# Minibinder variants against the ferric uptake regulation protein

The starting design is a 63-residue minibinder that lays two helices and their connecting loop against the ferric uptake regulation protein of Gammaproteobacteria. All structures and effects on binding here are computed rather than measured, and reflect how a structure prediction model rates the interface.

Target: MKKTTANIDLRKAGLKVTLPRISILEILEEAEQHHMSAEDVYKTLLSNGNEVGLATVYRVLTQFEAAGLVTRHHFDGGQAIFELDTGDNHDHIVCLKTGKVAEFKDEAIETRLMEIAAELGYTLSDHKIVLYGEVKDPDEKQTRLKITN

Starting design: STLPERLFRAAAREFRRILRIEAAGLDAEEVAAGGEDDSDEGLSPADLAFLEEFERMLRYLYQ

Computed backbone of the complex, before any changes:
Amino acid sequence: MKKTTANIDLRKAGLKVTLPRISILEILEEAEQHHMSAEDVYKTLLSNGNEVGLATVYRVLTQFEAAGLVTRHHFDGGQAIFELDTGDNHDHIVCLKTGKVAEFKDEAIETRLMEIAAELGYTLSDHKIVLYGEVKDPDEKQTRLKITN
Amino acid sequence: STLPERLFRAAAREFRRILRIEAAGLDAEEVAAGGEDDSDEGLSPADLAFLEEFERMLRYLYQ
């Protein structure tokens, strides 16, 4: 399933199919939070016994972004966070204590945004909402400097 | 220099190598590793921006 999708997606994007590219794309597909830094991807590759250098990981992620396979975010001036570009426009909430990012999509909010734009004389083309908060049950492992999913 | 600084320099050097190979129209995965070229020669403004962002990420990792 996911391996077939990764191979197809790479070829549709005009990218050569290589083991590092397949592995990185699969890691993004399997991420619990669907958001990973280059370091997160690198660490995951290492834990799977795959010795792909950090420079290669970062370059592959930027190539994926250029090809439309992933979206890059900079939520609070930290490391770039990557997620698969599913074509589904969603919004984000960032935990200020842990750096974890969750997704949300709410039709009532989107409807209200369209109404506000119309009241101001606009047709809404796009929106971007980032909420900042704190998880109610923080993980003590969240004291690390690096952002993790 | 400390160990973290040496790791930073090695990673930045490898990223430059990758960008330079690609700027020359070649596949970095097929070119043998071994060059220690720290030059920005041949890099586009877009490549330099990627390099700067990569180095900023390394600062977070090896501080």
């Amino acid at each position: 399933m996911k391996k077939t999708t990764a191979n197809i997606d790479l070829r549709k994007a005009g990218l050569k199919v290589t083991l590092p590219r397949i592995s990185i794309l699969e890691i993004l597909e399997e991420a619990e939070q669907h958001h990973m830094s280059a370091e997160d991807v690198y660490k995951t590759l290492l834990s799977n016994g795959n010795e792909v250098g950090l420079a290669t990981v970062y370059r592959v992620l930027t190539q994926f972004e250029a090809a439309g396979l992933v979206t890059r975010h900079h939520f609070d001036g930290g490391q770039a966070i990557f997620e698969l570009d599913t074509g589904d426009n969603h919004d984000h909430i960032v935990c200020l204590k842990t750096g974890k990012v969750a997704e949300f999509k709410d039709e009532a909010i989107e409807t209200r945004l369209m109404e506000i734009a119309a009241e101001l004389g606009y047709t809404l083309s796009d929106h971007k909402i980032v909420l900042y908060g704190e998880v109610k049950d923080p993980d003590e492992k969240q004291t690390r400097l690096k952002i993790t999913n | 220099s400390t160990l973290p600084e040496r790791l930073f320099r090695a990673a930045a050097r490898e990223f430059r190598r990758i960008l330079r190979i690609e700027a020359a129209g070649l596949d970095a995965e097929e070119v043998a590793a071994g060059g220690e070229d720290d030059s920005d020669e041949g890099l586009s403004p877009a490549d330099l921006a990627f390099l700067e962002e990569f180095e900023r990420m390394l600062r977070y990792l090896y501080q």

On the binder's first helix, E14, F15, I18 and L19 gather around target A55 and R59, while E22 pairs with that arginine. Its second helix, from F50 to L61, runs across target Y58 and reaches target R72, Q79 and E39. In the binder's loop, E29 meets target T18.

## The two helical faces

What does F15→Y + D27→R do in the first helix and loop?

Predicted binding is reduced. Binder F15 rests against target A55, Y58 and R59, while D27 only grazes target K16. The variant cannot be placed reliably, so the cause is uncertain: the new hydroxyl may be hard to bury, or arginine may be repelled by the target lysine.

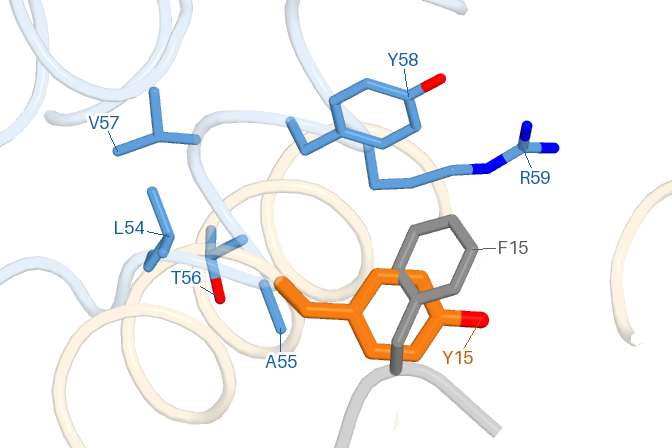
F15→Y laid onto the earlier pose, with the old side chain gray, the new one orange and target residues, including A55, Y58 and R59, blue. The close-ups each come from a single predicted structure, whose polar contacts are dashed; the text goes by what most predictions agree on, which may be fewer bonds.

How does the second helix respond to F50→E + L61→D?

This variant scores below the starting design. Binder F50 lies against target T62 and L61 against target E39, and with acids in their place no dependable pose emerges. Lost nonpolar packing and repulsion from target E39 are both plausible causes.

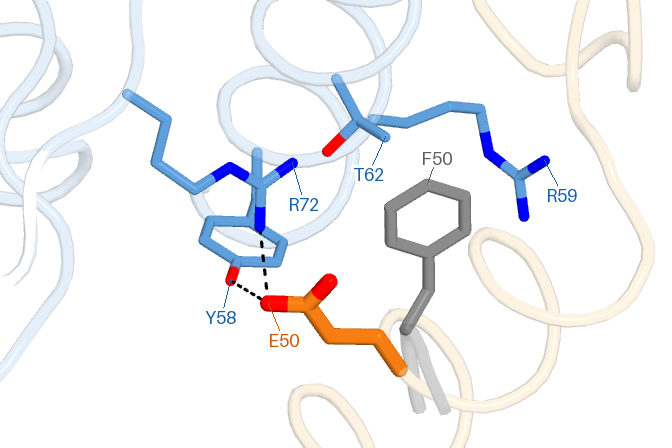
F50→E beside target Y58, R59, T62 and R72.

What happens with I18→Q in the first helix?

The modelled interaction gets weaker. Binder I18 covers target A55 and R59. The new pose is uncertain, but a polar amide probably makes a poorer partner for alanine's methyl group and arginine's hydrocarbon stem.

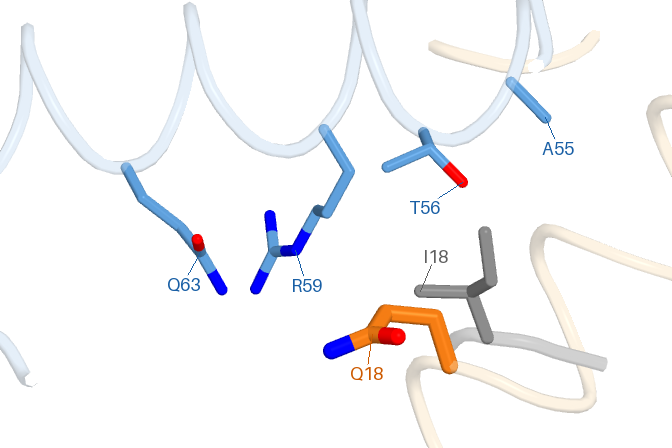
I18→Q on the earlier pose, near target A55, T56, R59 and Q63.

What comes of E53→D + L61→I in the second helix?

Predicted binding is greatly improved, and this variant becomes the working design. Like the glutamate before it, binder D53 hydrogen-bonds to target Y58 and H74 and forms a salt bridge with target R72, but it also packs against the tyrosine. Binder I61 keeps leucine's contact with target E39. The shorter acid may hold the same partners with less flexibility to lose, though either mutation could account for the gain.

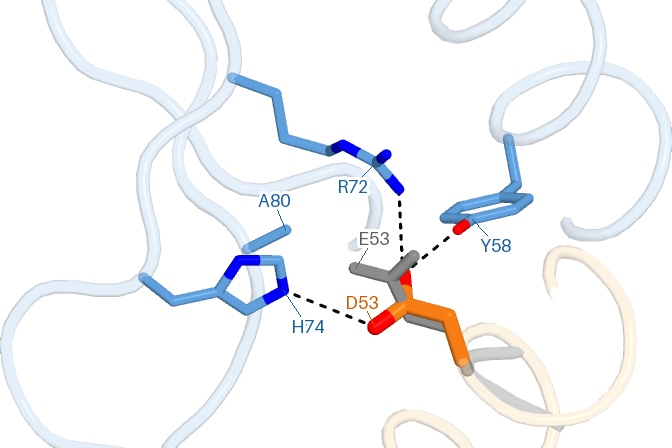
E53→D among target Y58, R72, H74 and A80.

## The central patch and its polar rim

How does E22→Y + Y60→L, one mutation in each helix, compare?

It scores far below the working design. Binder E22 makes a salt bridge to target R59 and a hydrogen bond to target Q63, while Y60 leans on target Q79. The variant lacks a credible pose. Tyrosine cannot supply the negative charge, and leucine may cover less of the target's loop.

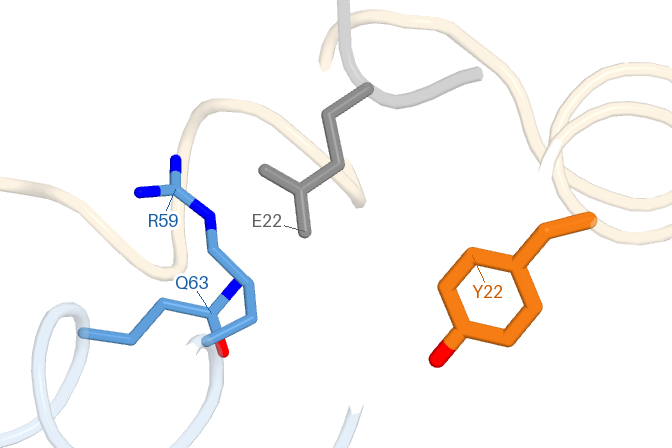
E22→Y overlaid on the earlier pose, with target R59 and Q63.

What is the effect of I18→W + D53→S?

The modelled interaction gets much weaker. Binder I18 fits against target A55 and R59, and D53 links target Y58, H74 and R72. With no trustworthy new pose, the likely explanations are crowding by tryptophan, serine's inability to form the salt bridge, or both.

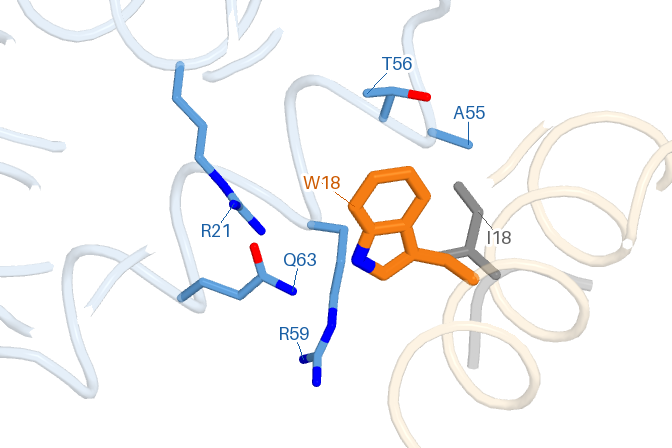
I18→W on the earlier pose, near target A55, T56 and R59.

And I18→K, which puts a positive charge in the first helix?

Predicted binding is sharply reduced. Lysine replaces the nonpolar side chain covering target A55 and R59, and the binder's placement becomes doubtful. Its charge would sit near the target arginine, probably adding repulsion to the loss of packing.

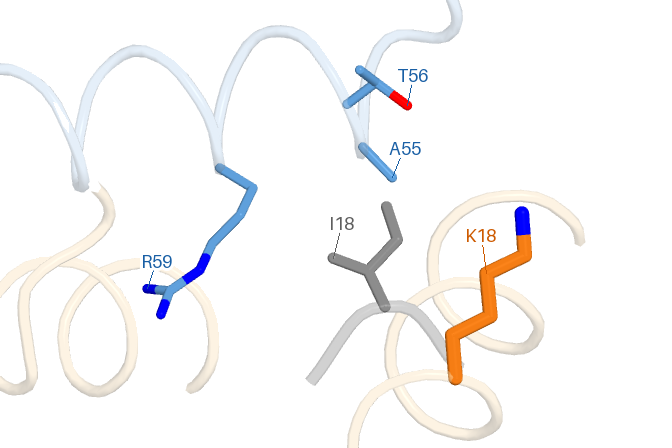
I18→K on the earlier pose, beside target A55, T56 and R59.

Where does F54→N, in the second helix, leave the design?

It scores far below the working design. The ring of binder F54 spans target L54, A55 and Y58, a largely hydrophobic patch. No reliable contacts can be read for asparagine, which is presumably too small and polar to cover that surface.

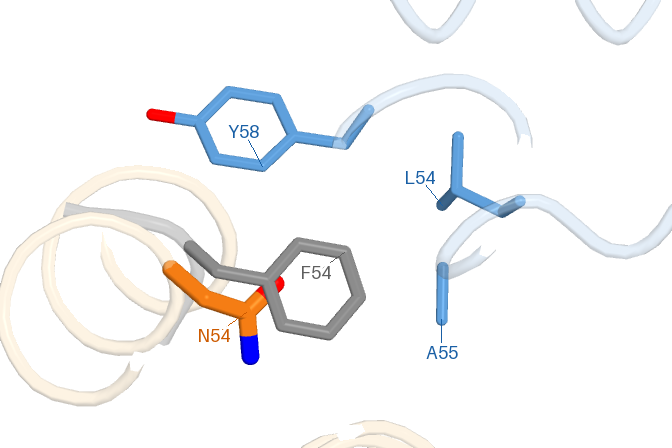
F54→N facing target L54, A55 and Y58.

What about E29→Q + I61→N, in the loop and near the binder's end?

Together they make the modelled interaction much weaker. Binder E29 touches and hydrogen-bonds to target T18, and I61 sits against target E39. Glutamine can still form hydrogen bonds but lacks the charge, while asparagine gives up nonpolar surface. Either could matter, and the pose is too uncertain to separate them.

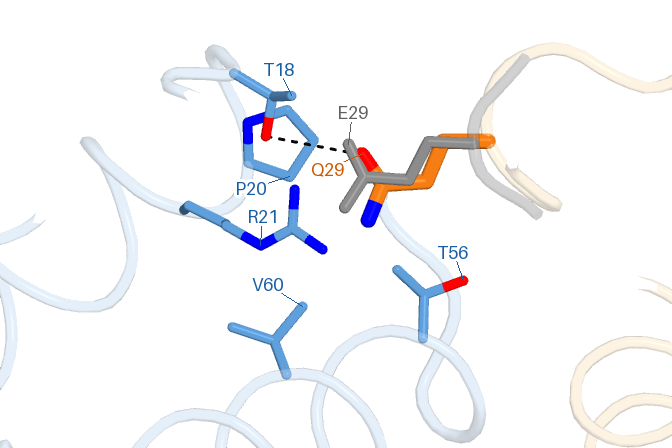
E29→Q near target T18, P20 and R21.

## The surface around target A55, Y58 and R59

How does F15→M + F54→M fare, with methionine in both helices?

Predicted binding is greatly reduced. Binder M15 keeps target A55 and R59 but loses target Y58, and M54 keeps target A55 and Y58 but loses target L54. Binder M57 also leaves target L54, and E22 stops packing against target R59. New contacts, from binder E29 to target P20 and binder F50 to target Y58 and R59, do not compensate. Thinner coverage of the hydrophobic patch may be the cost.

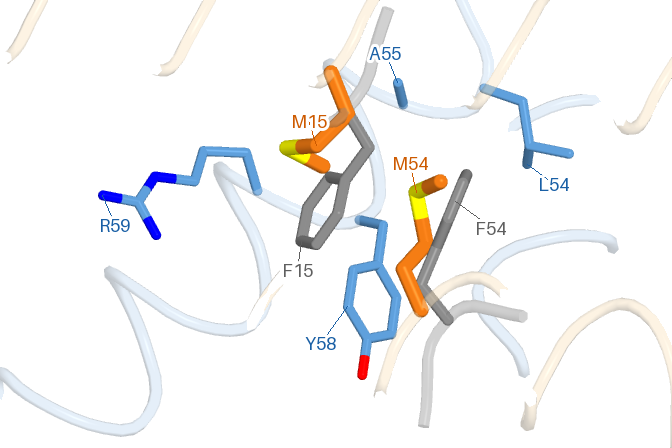
F15→M + F54→M against target L54, A55, Y58 and R59.

What does adding a hydroxyl through F54→Y do?

The variant scores far below the working design. It keeps the ring that covers target L54, A55 and Y58, yet finds no convincing pose. This suggests a snug site with no room or hydrogen-bond partner for the hydroxyl.

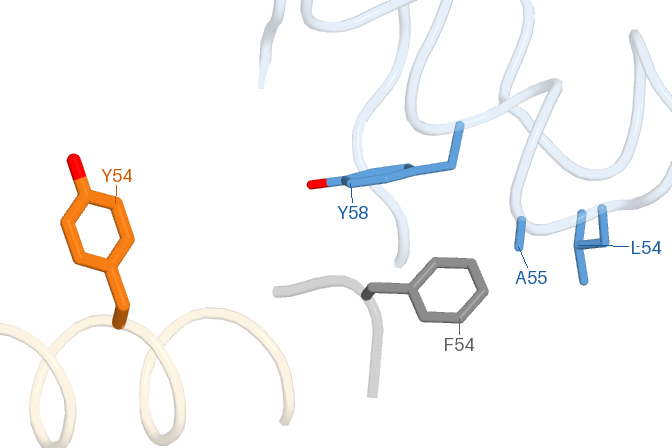
F54→Y on the earlier pose, with target L54, A55 and Y58.

How does the first helix take F15→W?

The modelled interaction gets much weaker. Binder F15 nestles among target A55, Y58 and R59, whereas the tryptophan variant cannot be positioned with confidence. Its double ring is probably too bulky for that space.

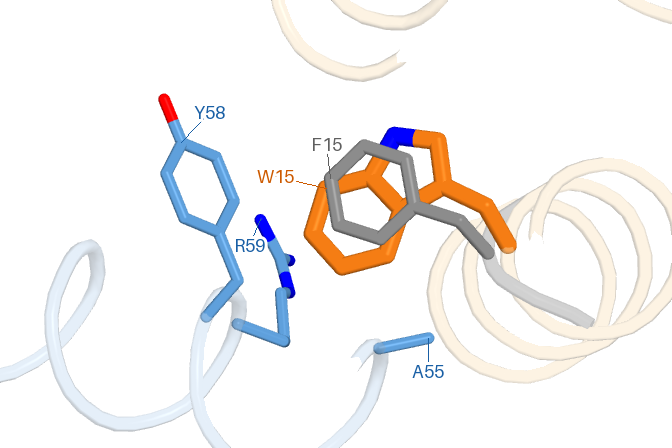
F15→W among target A55, Y58 and R59.

What does E22→Y do on its own?

Predicted binding is strongly reduced. The acid that engages target R59 and Q63 is gone and the pose is unresolved, which points to the salt bridge, although ring bulk may also matter. This mutation is enough to explain the earlier result with Y60→L, whose own effect remains unknown.

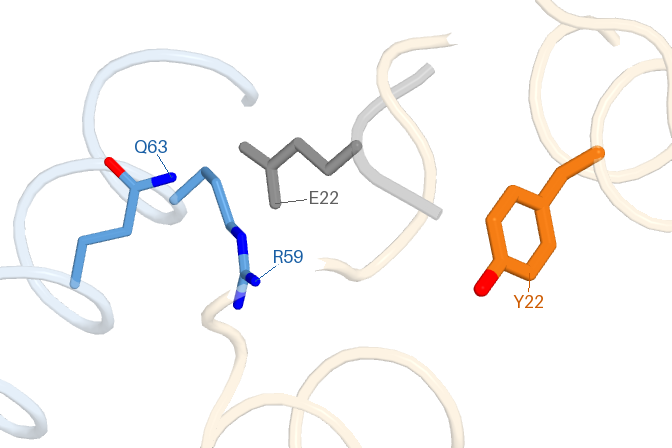
E22→Y alone on the earlier pose, beside target R59 and Q63.

What follows from I18→L, which moves the side chain's branch point?

Predicted binding is essentially unchanged, and the working design keeps I18. Leucine holds on to target A55 but lets go of target R59, which binder F50 now touches. Set beside glutamine and lysine, this suggests that nonpolar character matters more here than exact branching.

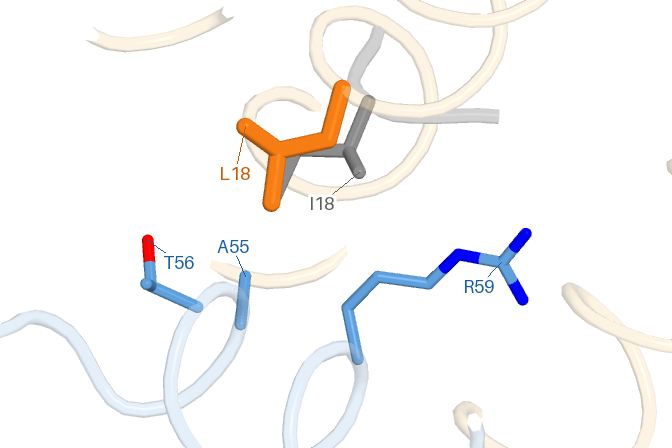
I18→L next to target A55, T56 and R59.

How does F15→M compare when made alone?

It scores above the working design and is carried forward. Binder M15 meets target A55, Y58 and R59, just as phenylalanine does. Binder F50 gains contact with target Y58 and R59, and E29 with target P20, while E22 stops packing against target R59 but keeps its salt bridge. Flexible methionine may let its neighbors settle closer. The result also implicates F54→M in the double-methionine variant's drop.

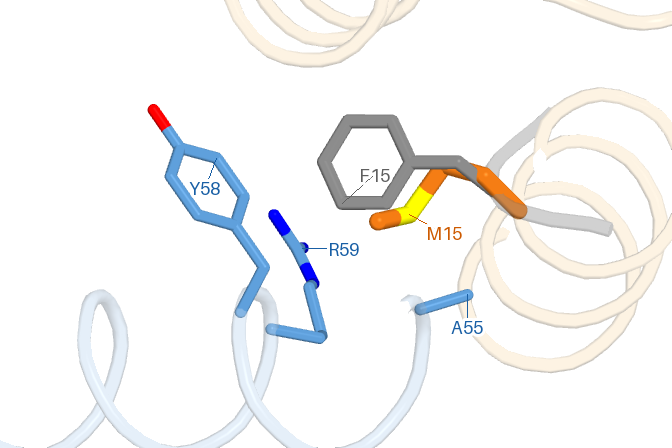
F15→M with target A55, Y58 and R59.

What happens with D27→E + F54→M, in the loop and second helix?

The modelled interaction gets much weaker. Binder D27 only brushes target K16, T18 and R21, whereas F54 covers target L54, A55 and Y58. The new pose is unreliable. Losing the ring is the likelier cause, given the double-methionine result, but a contribution from D27→E cannot be excluded.

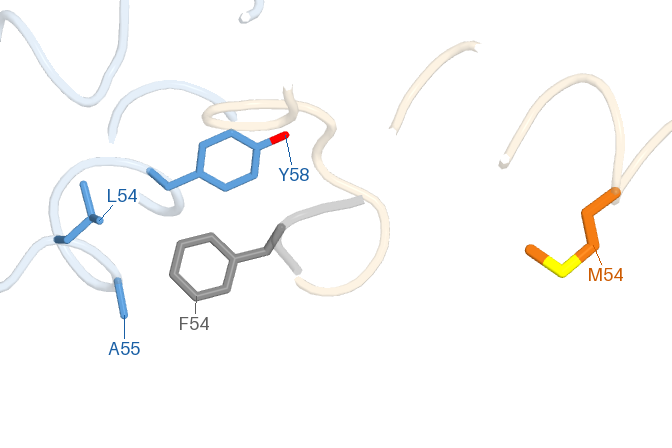
F54→M on the earlier pose, facing target L54, A55 and Y58.

## The whole interface

The best design overall carries F15→M + E53→D + L61→I. It scores far above the starting design, and its interface is predicted with confidence.

Final design: STLPERLFRAAAREMRRILRIEAAGLDAEEVAAGGEDDSDEGLSPADLAFLEDFERMLRYIYQ

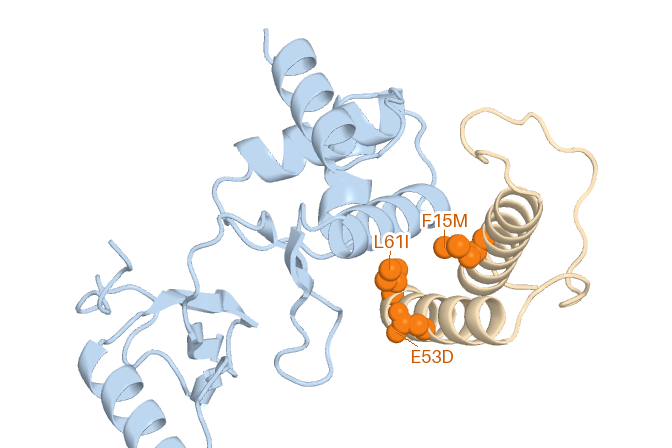
The final complex, with the target pale blue, the binder pale orange and the side chains that differ from the start as orange spheres.

The predictions favor a closely fitted nonpolar core over target L54, A55, Y58 and the stem of R59. In the binder, that means phenylalanine at 54, methionine ahead of phenylalanine at 15, and isoleucine or leucine at 18, with F50 and M57 packing alongside.

Around this core, they favor acids facing the target's arginines: binder E22 for target R59, and binder D53 for target R72. The advantage of D53 is seen only together with binder I61, which ends up against target E39 and Q79. In the final model, binder E29 and E30 also reach target T18 and K16, though neither is tested alone.

The changes to avoid, by these predictions, are polar or charged side chains at binder position 18, tryptophan at 15, tyrosine at 22, and replacements for F54, even one as similar as tyrosine.